The target is the bacterial transcriptional regulatory protein WalR.

Target sequence: MTKKEIALLKLLIERRNEVVSREQILETVWGYDIYPSTRTVDNFILAFRKYFEVDPKIPQYFFSVRGVGYKFVCK

Starting minibinder: SKSDVKKLAKKVLKLLEKKKKNSEILELIGEISDENPHDPAFVLIAARFRRMLIHAEDPKDVIESIRRILEAVEDDDSFLEIYELFAKAQ

Co-folded model of the target and the binder:
């Protein structure tokens, strides 16, 4: 995993079971002075699913919340 | 916990070395993970083990990967850095 991927994973785990908006992800991982494409965040989540999910198409841990952001679910 | 991760890794390695069916190993990991749902480190490591078993072409590659994770856990007294475990296991 890259440094940025690890930072996002840490954020989602710390905020587990909560939706973290794409804006919050960008601010936390890249900072206020950087404005990368939201596709970068989406690609990171796809990578997490490929790495951890039994079936990335039916995620059990890394969920999308349409129009808002992403959530890591762990009871 | 670090202890739970070690126990799981050792159990899966033993079953792989005995050449047990992947379906049996996957079911066991799922059951153990369902009994320990509150530890993100444990849940994600268990999920990674299941993913590797499903997609590996050669059981030797899975065994080597799990051994690297187990070695990383044993070498580090701090388990707060799960993210470093995955980096070291690369």
């Amino acid at each position: 995993m890259t440094k940025k991927e690890i930072a996002l994973l840490k954020l989602l785990i710390e905020r587990r079971n909560e939706v973290v908006s794409r804006e919050q992800i960008l601010e936390t991982v890249w900072g206020y002075d950087i404005y990368p494409s939201t596709r970068t965040v989406d690609n990171f989540i796809l990578a997490f699913r490929k790495y951890f999910e039994v079936d990335p198409k039916i995620p059990q841990y890394f969920f999308s919340v349409r129009g808002v952001g992403y959530k890591f679910v762990c009871k | 916990s670090k202890s739970d991760v070690k126990k799981l890794a050792k159990k899966v390695l033993k079953l792989l070395e005995k050449k047990k069916k992947n379906s049996e190993i996957l079911e066991l990991i799922g059951e153990i993970s369902d009994e320990n749902p509150h530890d993100p480190a444990f849940v994600l490591i268990a999920a990674r083990f299941r993913r590797m078993l499903i997609h590996a072409e050669d059981p030797k590659d899975v065994i080597e990967s799990i051994r690297r994770i187990l070695e990383a856990v044993e070498d580090d007294d701090s388990f707060l850095e799960i993210y470093e475990l995955f980096a070291k296991a690369q």

All structures here are computed, and each effect is a prediction of how well the two proteins fit together, not a measurement.

## Candidate 1: positions 40, 43 and 51

The binder receives leucine in place of Pro40, arginine in place of Val43 and glutamine in place of Arg51, and comes out far behind in the prediction. Originally, Pro40 rests on the target's Ile13, Arg16, Phe72 and Cys74, Val43 meets its Tyr61 and Cys74, and Arg51 hydrogen-bonds to its backbone. The candidate cannot be placed reliably, and the three mutations cannot be judged separately here.

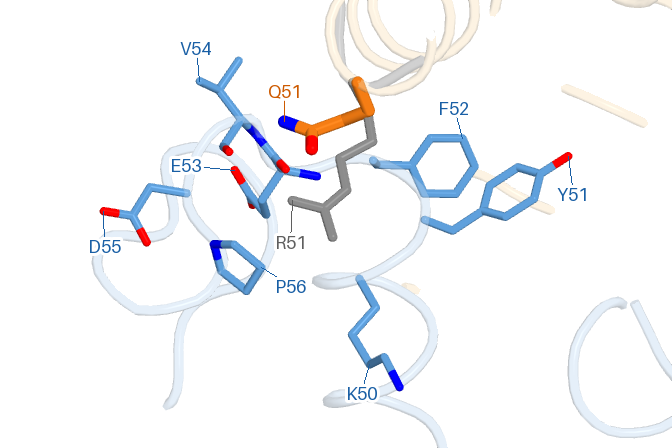
Glutamine in place of binder Arg51, overlaid on the earlier pose near target Lys50, Glu53 and Val54, with the old side chain gray, the new orange and the target blue. Each close-up shows one of several predicted models, with close polar atoms joined by dashes; the description keeps to bonds found in a majority of the models.

## Candidate 2: position 47

Proline in place of Ala47 brings a large predicted loss. The alanine lies within the binder's third helix, against the target's Phe52 and Tyr61. Proline lacks the amide hydrogen needed for helical bonding and may distort this helix, although the modelled complex is too uncertain to confirm it.

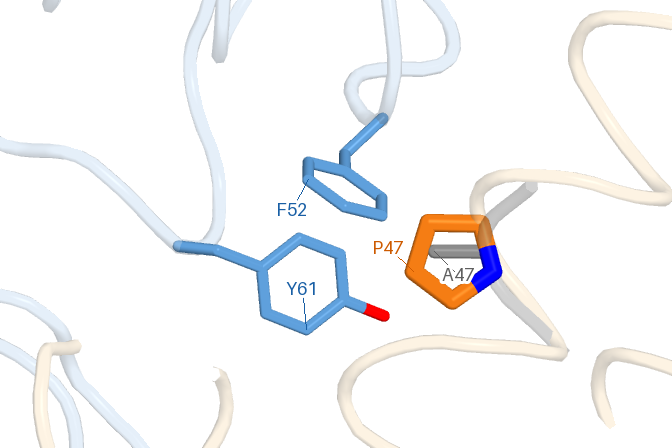
Proline in place of binder Ala47, overlaid on the earlier pose beside target Phe52 and Tyr61.

## Candidate 3: position 5

Glutamate in place of Val5 is predicted to be harmless, with no clear gain. Neither side chain, on the binder's first helix, keeps contact with the target, and contacts elsewhere merely reshuffle. The starting design remains the reference.

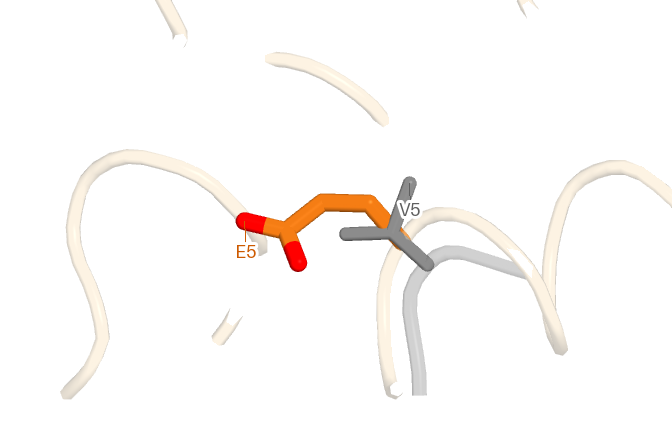
Glutamate in place of binder Val5, with no target residue nearby.

## Candidate 4: position 40

With leucine in place of Pro40 alone, the design is expected to be a much weaker binder. No dependable binding arrangement emerges, so this mutation would suffice to explain candidate 1. Proline's compact ring probably suits both the early part of the third helix and the space between the target's Ile13, Arg16 and Phe72.

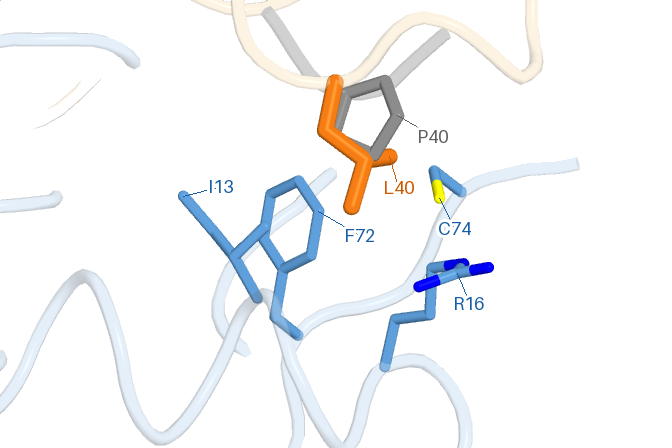
Leucine in place of binder Pro40, with target Ile13, Arg16, Phe72 and Cys74.

## Candidate 5: positions 51, 83 and 87

Asparagine in place of Arg51, phenylalanine in place of Tyr83 and leucine in place of Ala87 together give a predicted gain. Asn51 keeps hydrogen bonds to the backbone of the target's Lys50 and Glu53, loses the one to Val54, and leans on Tyr51 instead of Pro56. Phe83 stays against the target's Leu9 and Ile13. Where Ala87 only grazes the target's Ile6, Leu87 covers Met1, Ile6 and Leu9.

The binder's Glu84 also forms a salt bridge with target Lys10. Greater nonpolar burial may help, but no single mutation can be credited yet. All three enter the reference.

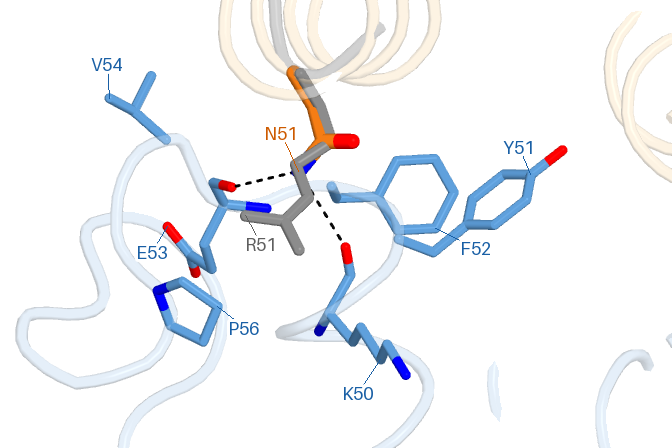
Asparagine in place of binder Arg51, with target Lys50, Tyr51, Glu53, Val54 and Pro56.

## Candidate 6: position 77

Leucine in place of Asp77 is predicted to be helpful and is carried forward. Neither residue in this binder loop holds a contact with the target. Nearby, Leu80 gains target Lys10, and Leu87 shifts from target Leu9 to Tyr51, while the Glu84 salt bridge disappears. The binder's last helix may be settling differently, but the contacts give no clear explanation.

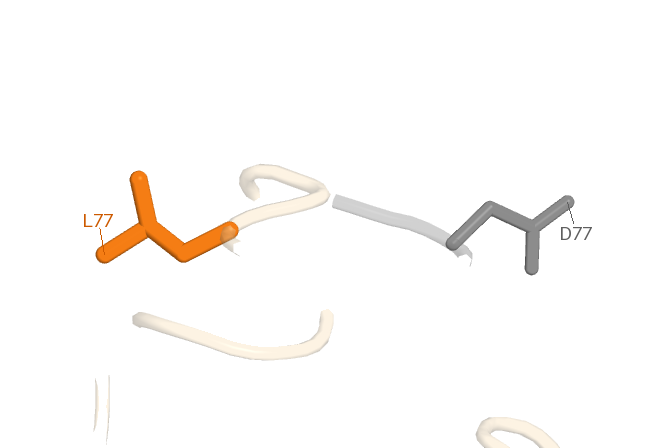
Leucine in place of binder Asp77, with the old binder overlaid on the new pose and no target residue nearby.

## Candidate 7: position 5

Glutamate in place of Val5, now in the updated reference, comes out far behind in the prediction. The position still lies away from the target, and a lost hydrogen bond from binder His55 to the backbone of target Val54 hardly explains so large an effect. Compare candidate 3: a mutation's predicted effect can depend on the sequence around it.

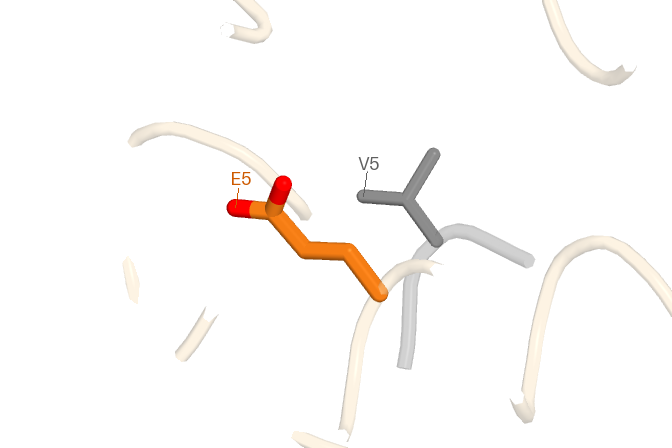
Glutamate in place of binder Val5, with the old binder overlaid on the new pose and no target residue in range.

## Candidate 8: position 51

Restoring arginine in place of Asn51 is predicted to be harmful. The longer side chain bonds to the backbone of the target's Lys50 and Val54 and reaches Pro56, but gives up Glu53 and Tyr51. Binder Ala47 also loses target Phe52. This reversal isolates one mutation from candidate 5 and suggests that the short amide fits this stretch of backbone better.

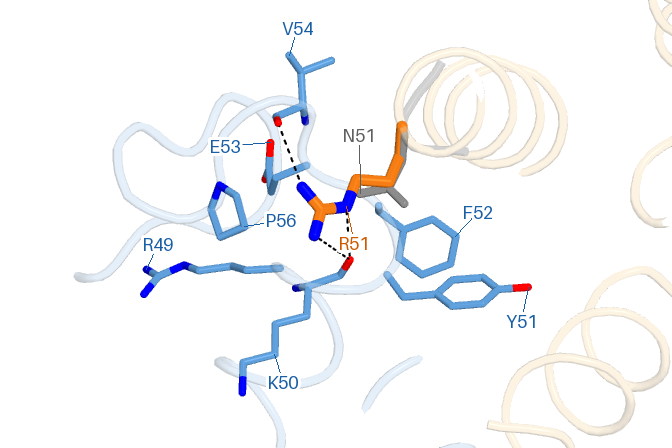
Arginine in place of binder Asn51, with target Lys50, Tyr51, Glu53, Val54 and Pro56.

## Candidate 9: position 41

With tyrosine in place of Ala41, the design is expected to be a stronger binder and becomes the reference. Alanine makes no lasting contact from this spot on the third helix, whereas the ring reaches target Ile13, plausibly extending the nonpolar interface. Elsewhere, binder Asn51 gains target Phe52, and binder Glu84 gains a backbone hydrogen bond with target Met1 and a salt bridge with Lys3.

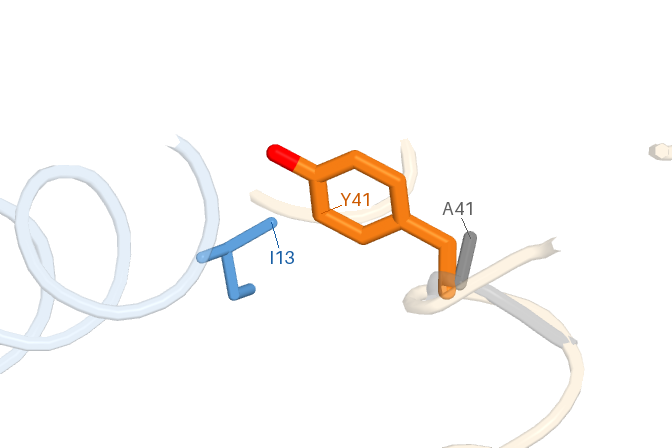
Tyrosine in place of binder Ala41, beside target Ile13.

## Candidate 10: positions 41, 44 and 84

Combining phenylalanine in place of Tyr41, threonine in place of Leu44 and phenylalanine in place of Glu84 produces a large predicted loss. The model finds no trustworthy placement. In the reference, Leu44 sits among the target's Ile13, Phe52, Phe62 and Phe72, which a small polar threonine would probably fill poorly. However, Tyr41's hydroxyl and Glu84's charge go too, so the cause remains open.

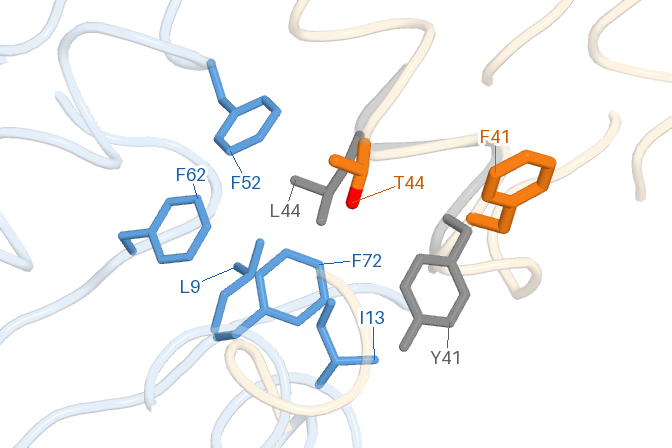
Threonine in place of binder Leu44 and phenylalanine in place of Tyr41, overlaid on the earlier pose near target Ile13, Phe52, Phe62 and Phe72.

## Candidate 11: position 84

Aspartate in place of Glu84 comes out behind in the prediction. It still touches target Ile6, but the salt bridge to Lys3 is gone, as are the backbone bonds from binder positions 84 and 87 to target Met1. The charge is unchanged, so glutamate's extra methylene probably supplies necessary reach.

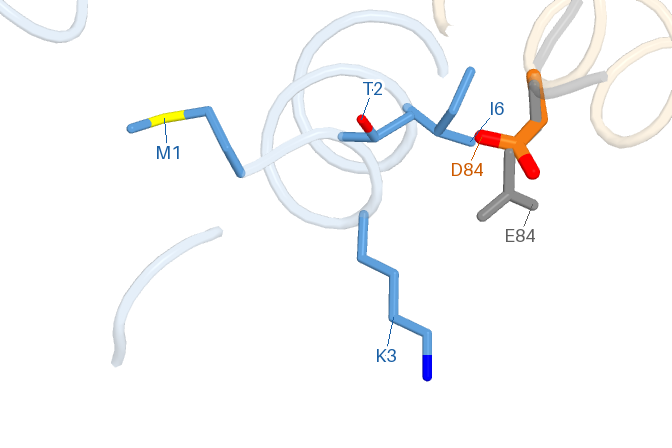
Aspartate in place of binder Glu84, with target Met1, Lys3 and Ile6.

## Candidate 12: position 54

Valine in place of Ile54 leaves predicted binding essentially unchanged. Both branched, nonpolar side chains touch the target's own Val54, so isoleucine's additional carbon appears dispensable. The reference keeps Ile54.

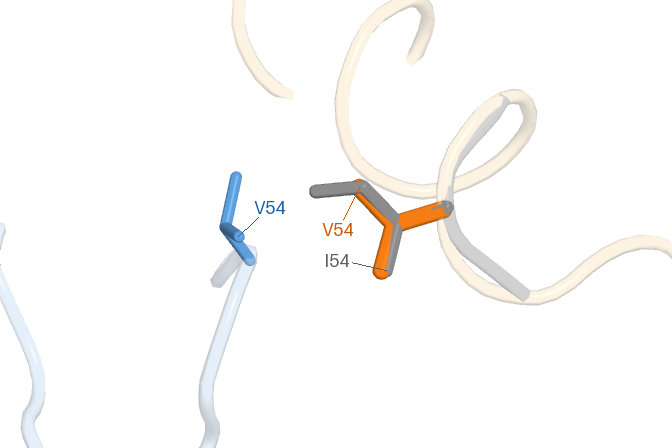
Valine in place of binder Ile54, beside target Val54.

## Candidate 13: positions 41, 83 and 89

Phenylalanine in place of Tyr41, leucine in place of Phe83 and leucine in place of Ala89 are together predicted to be very harmful. Phe41 no longer holds target Ile13, and position 89 loses its backbone hydrogen bond to target Tyr51. Leu83 retains the target's Leu9 and Phe52, but neighboring Glu84 releases Met1 and Lys3. Several regions loosen at once, so no one mutation can be blamed.

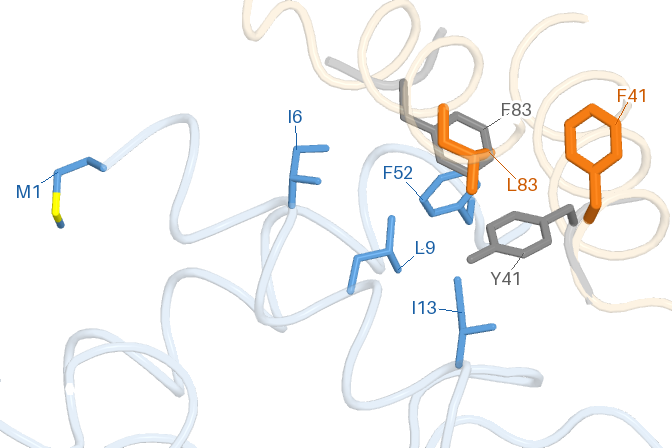
Leucine in place of binder Phe83 and phenylalanine in place of Tyr41, with target Leu9, Ile13 and Phe52.

## Candidate 14: position 51

The design with phenylalanine in place of Asn51 is expected to be a weaker binder. The ring lies against target Glu53 but cannot replace the amide's hydrogen bonds to the Lys50 and Glu53 backbone, and contact with Tyr51 and Phe52 is lost. Together with candidate 8, this points to a preference for a small polar side chain.

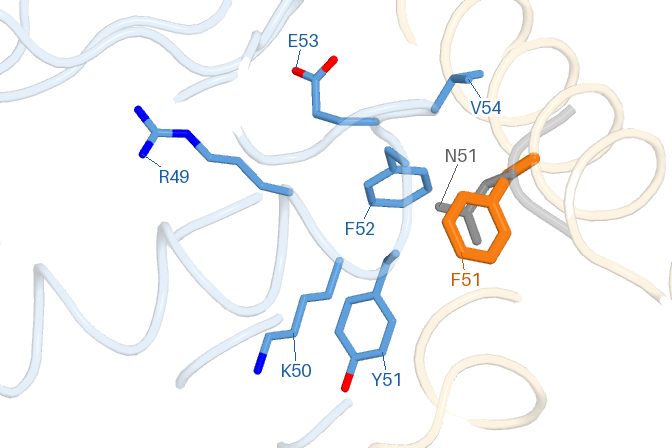
Phenylalanine in place of binder Asn51, with target Lys50, Tyr51, Phe52 and Glu53.

## Candidate 15: position 47

Valine in place of Ala47 falls far behind in the prediction. It touches the same target residues, Phe52 and Tyr61, but binder Asn51, one turn along, loses the target's Tyr51 and Phe52. The branched side chain may prop the helix away from the surface.

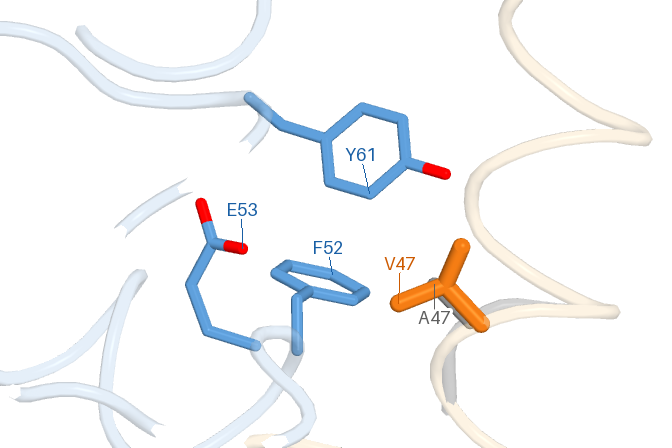
Valine in place of binder Ala47, with target Phe52 and Tyr61.

## Candidate 16: position 44

A large predicted loss follows from arginine in place of Leu44. The model can no longer settle on a complex. Leucine occupies the hydrophobic patch formed by the target's Ile13, Phe52, Phe62 and Phe72, where burying a long, charged side chain is probably costly.

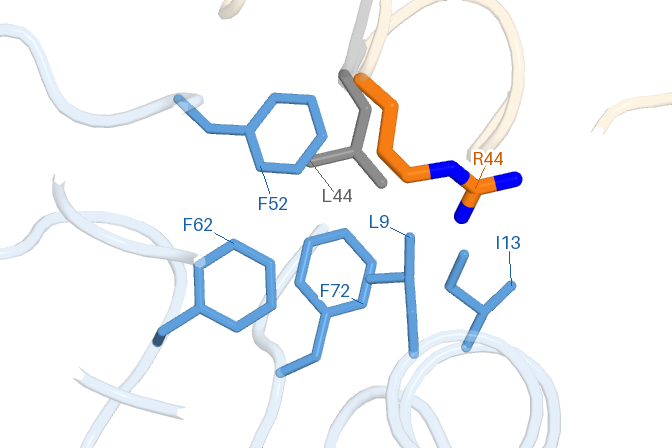
Arginine in place of binder Leu44, overlaid on the earlier pose among target Ile13, Phe52, Phe62 and Phe72.

## Candidate 17: position 80

Glutamine in place of Leu80 is predicted to be harmful. From the last helix, leucine presses against the target's Ile6 and Lys10, which glutamine only brushes. Binder Phe83 also loses target Phe52, and Glu84 loses Met1 and Lys3. A nonpolar residue here seems to help seat the whole helix.

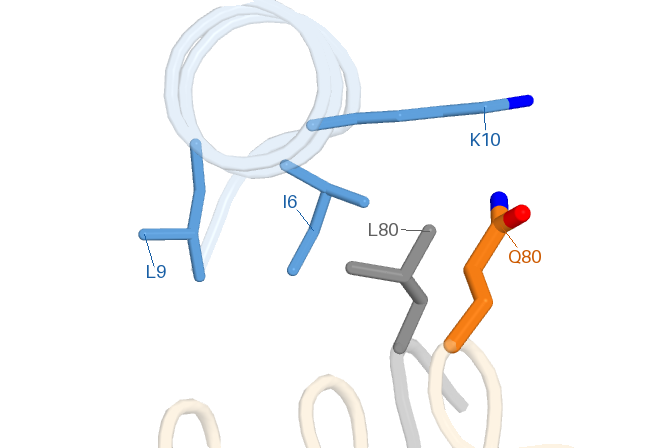
Glutamine in place of binder Leu80, with target Ile6, Leu9 and Lys10.

## Candidate 18: position 47

With leucine in place of Ala47, the design is expected to be a far weaker binder. The target's Phe52 and Tyr61 remain in contact, but binder Pro40 loses Phe72, and Val43 and Arg50 lose Tyr61. Leucine suits helices well, so crowding is the likelier cause, as with valine.

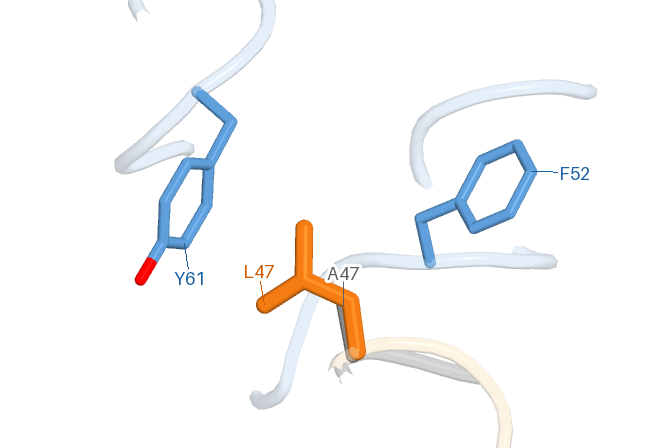
Leucine in place of binder Ala47, with target Phe52 and Tyr61.

## What the target wants

Candidate 9 is the best design overall and comes out far ahead of the start in the prediction, with a confidently modelled interface. It carries Tyr41, Asn51, Leu77, Phe83 and Leu87.

Final sequence: SKSDVKKLAKKVLKLLEKKKKNSEILELIGEISDENPHDPYFVLIAARFRNMLIHAEDPKDVIESIRRILEAVEDDLSFLEIFELFLKAQ

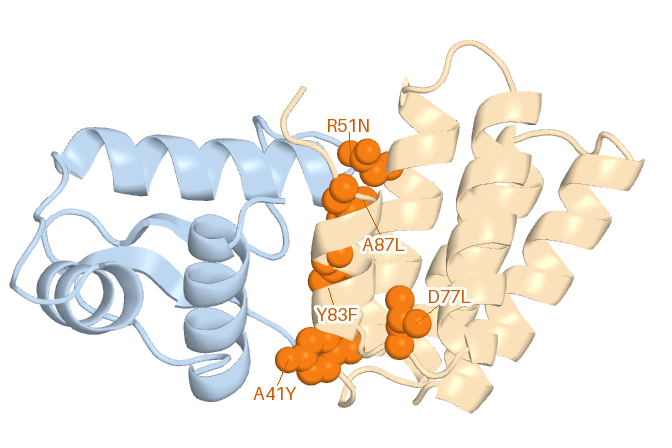
The final complex, with the target pale blue, the binder pale orange and side chains that differ from the start as orange spheres.

The predictions favor a close nonpolar fit along the binder's third helix: compact Pro40 by the target's Arg16 and Phe72, Tyr41 on Ile13, hydrophobic Leu44 in the phenylalanine patch, and tiny Ala47 against Phe52 and Tyr61. Beyond these, they favor a short amide at position 51 for bonding to the target's backbone, while position 54 accepts isoleucine or valine.

Toward the binder's C-terminus, they favor nonpolar Leu80 against the target's Ile6 and Lys10, and a glutamate at 84 long enough to reach Lys3. Phe83 and Leu87 cover the target's Leu9, Met1 and Phe52, though neither is tested alone, and Leu77 appears to help indirectly.

The predictions argue against leucine at 40, positive charge at 44, proline or added bulk at 47, large side chains at 51, glutamine at 80 and a shorter acid at 84. Even away from the interface, glutamate at 5 is a risk.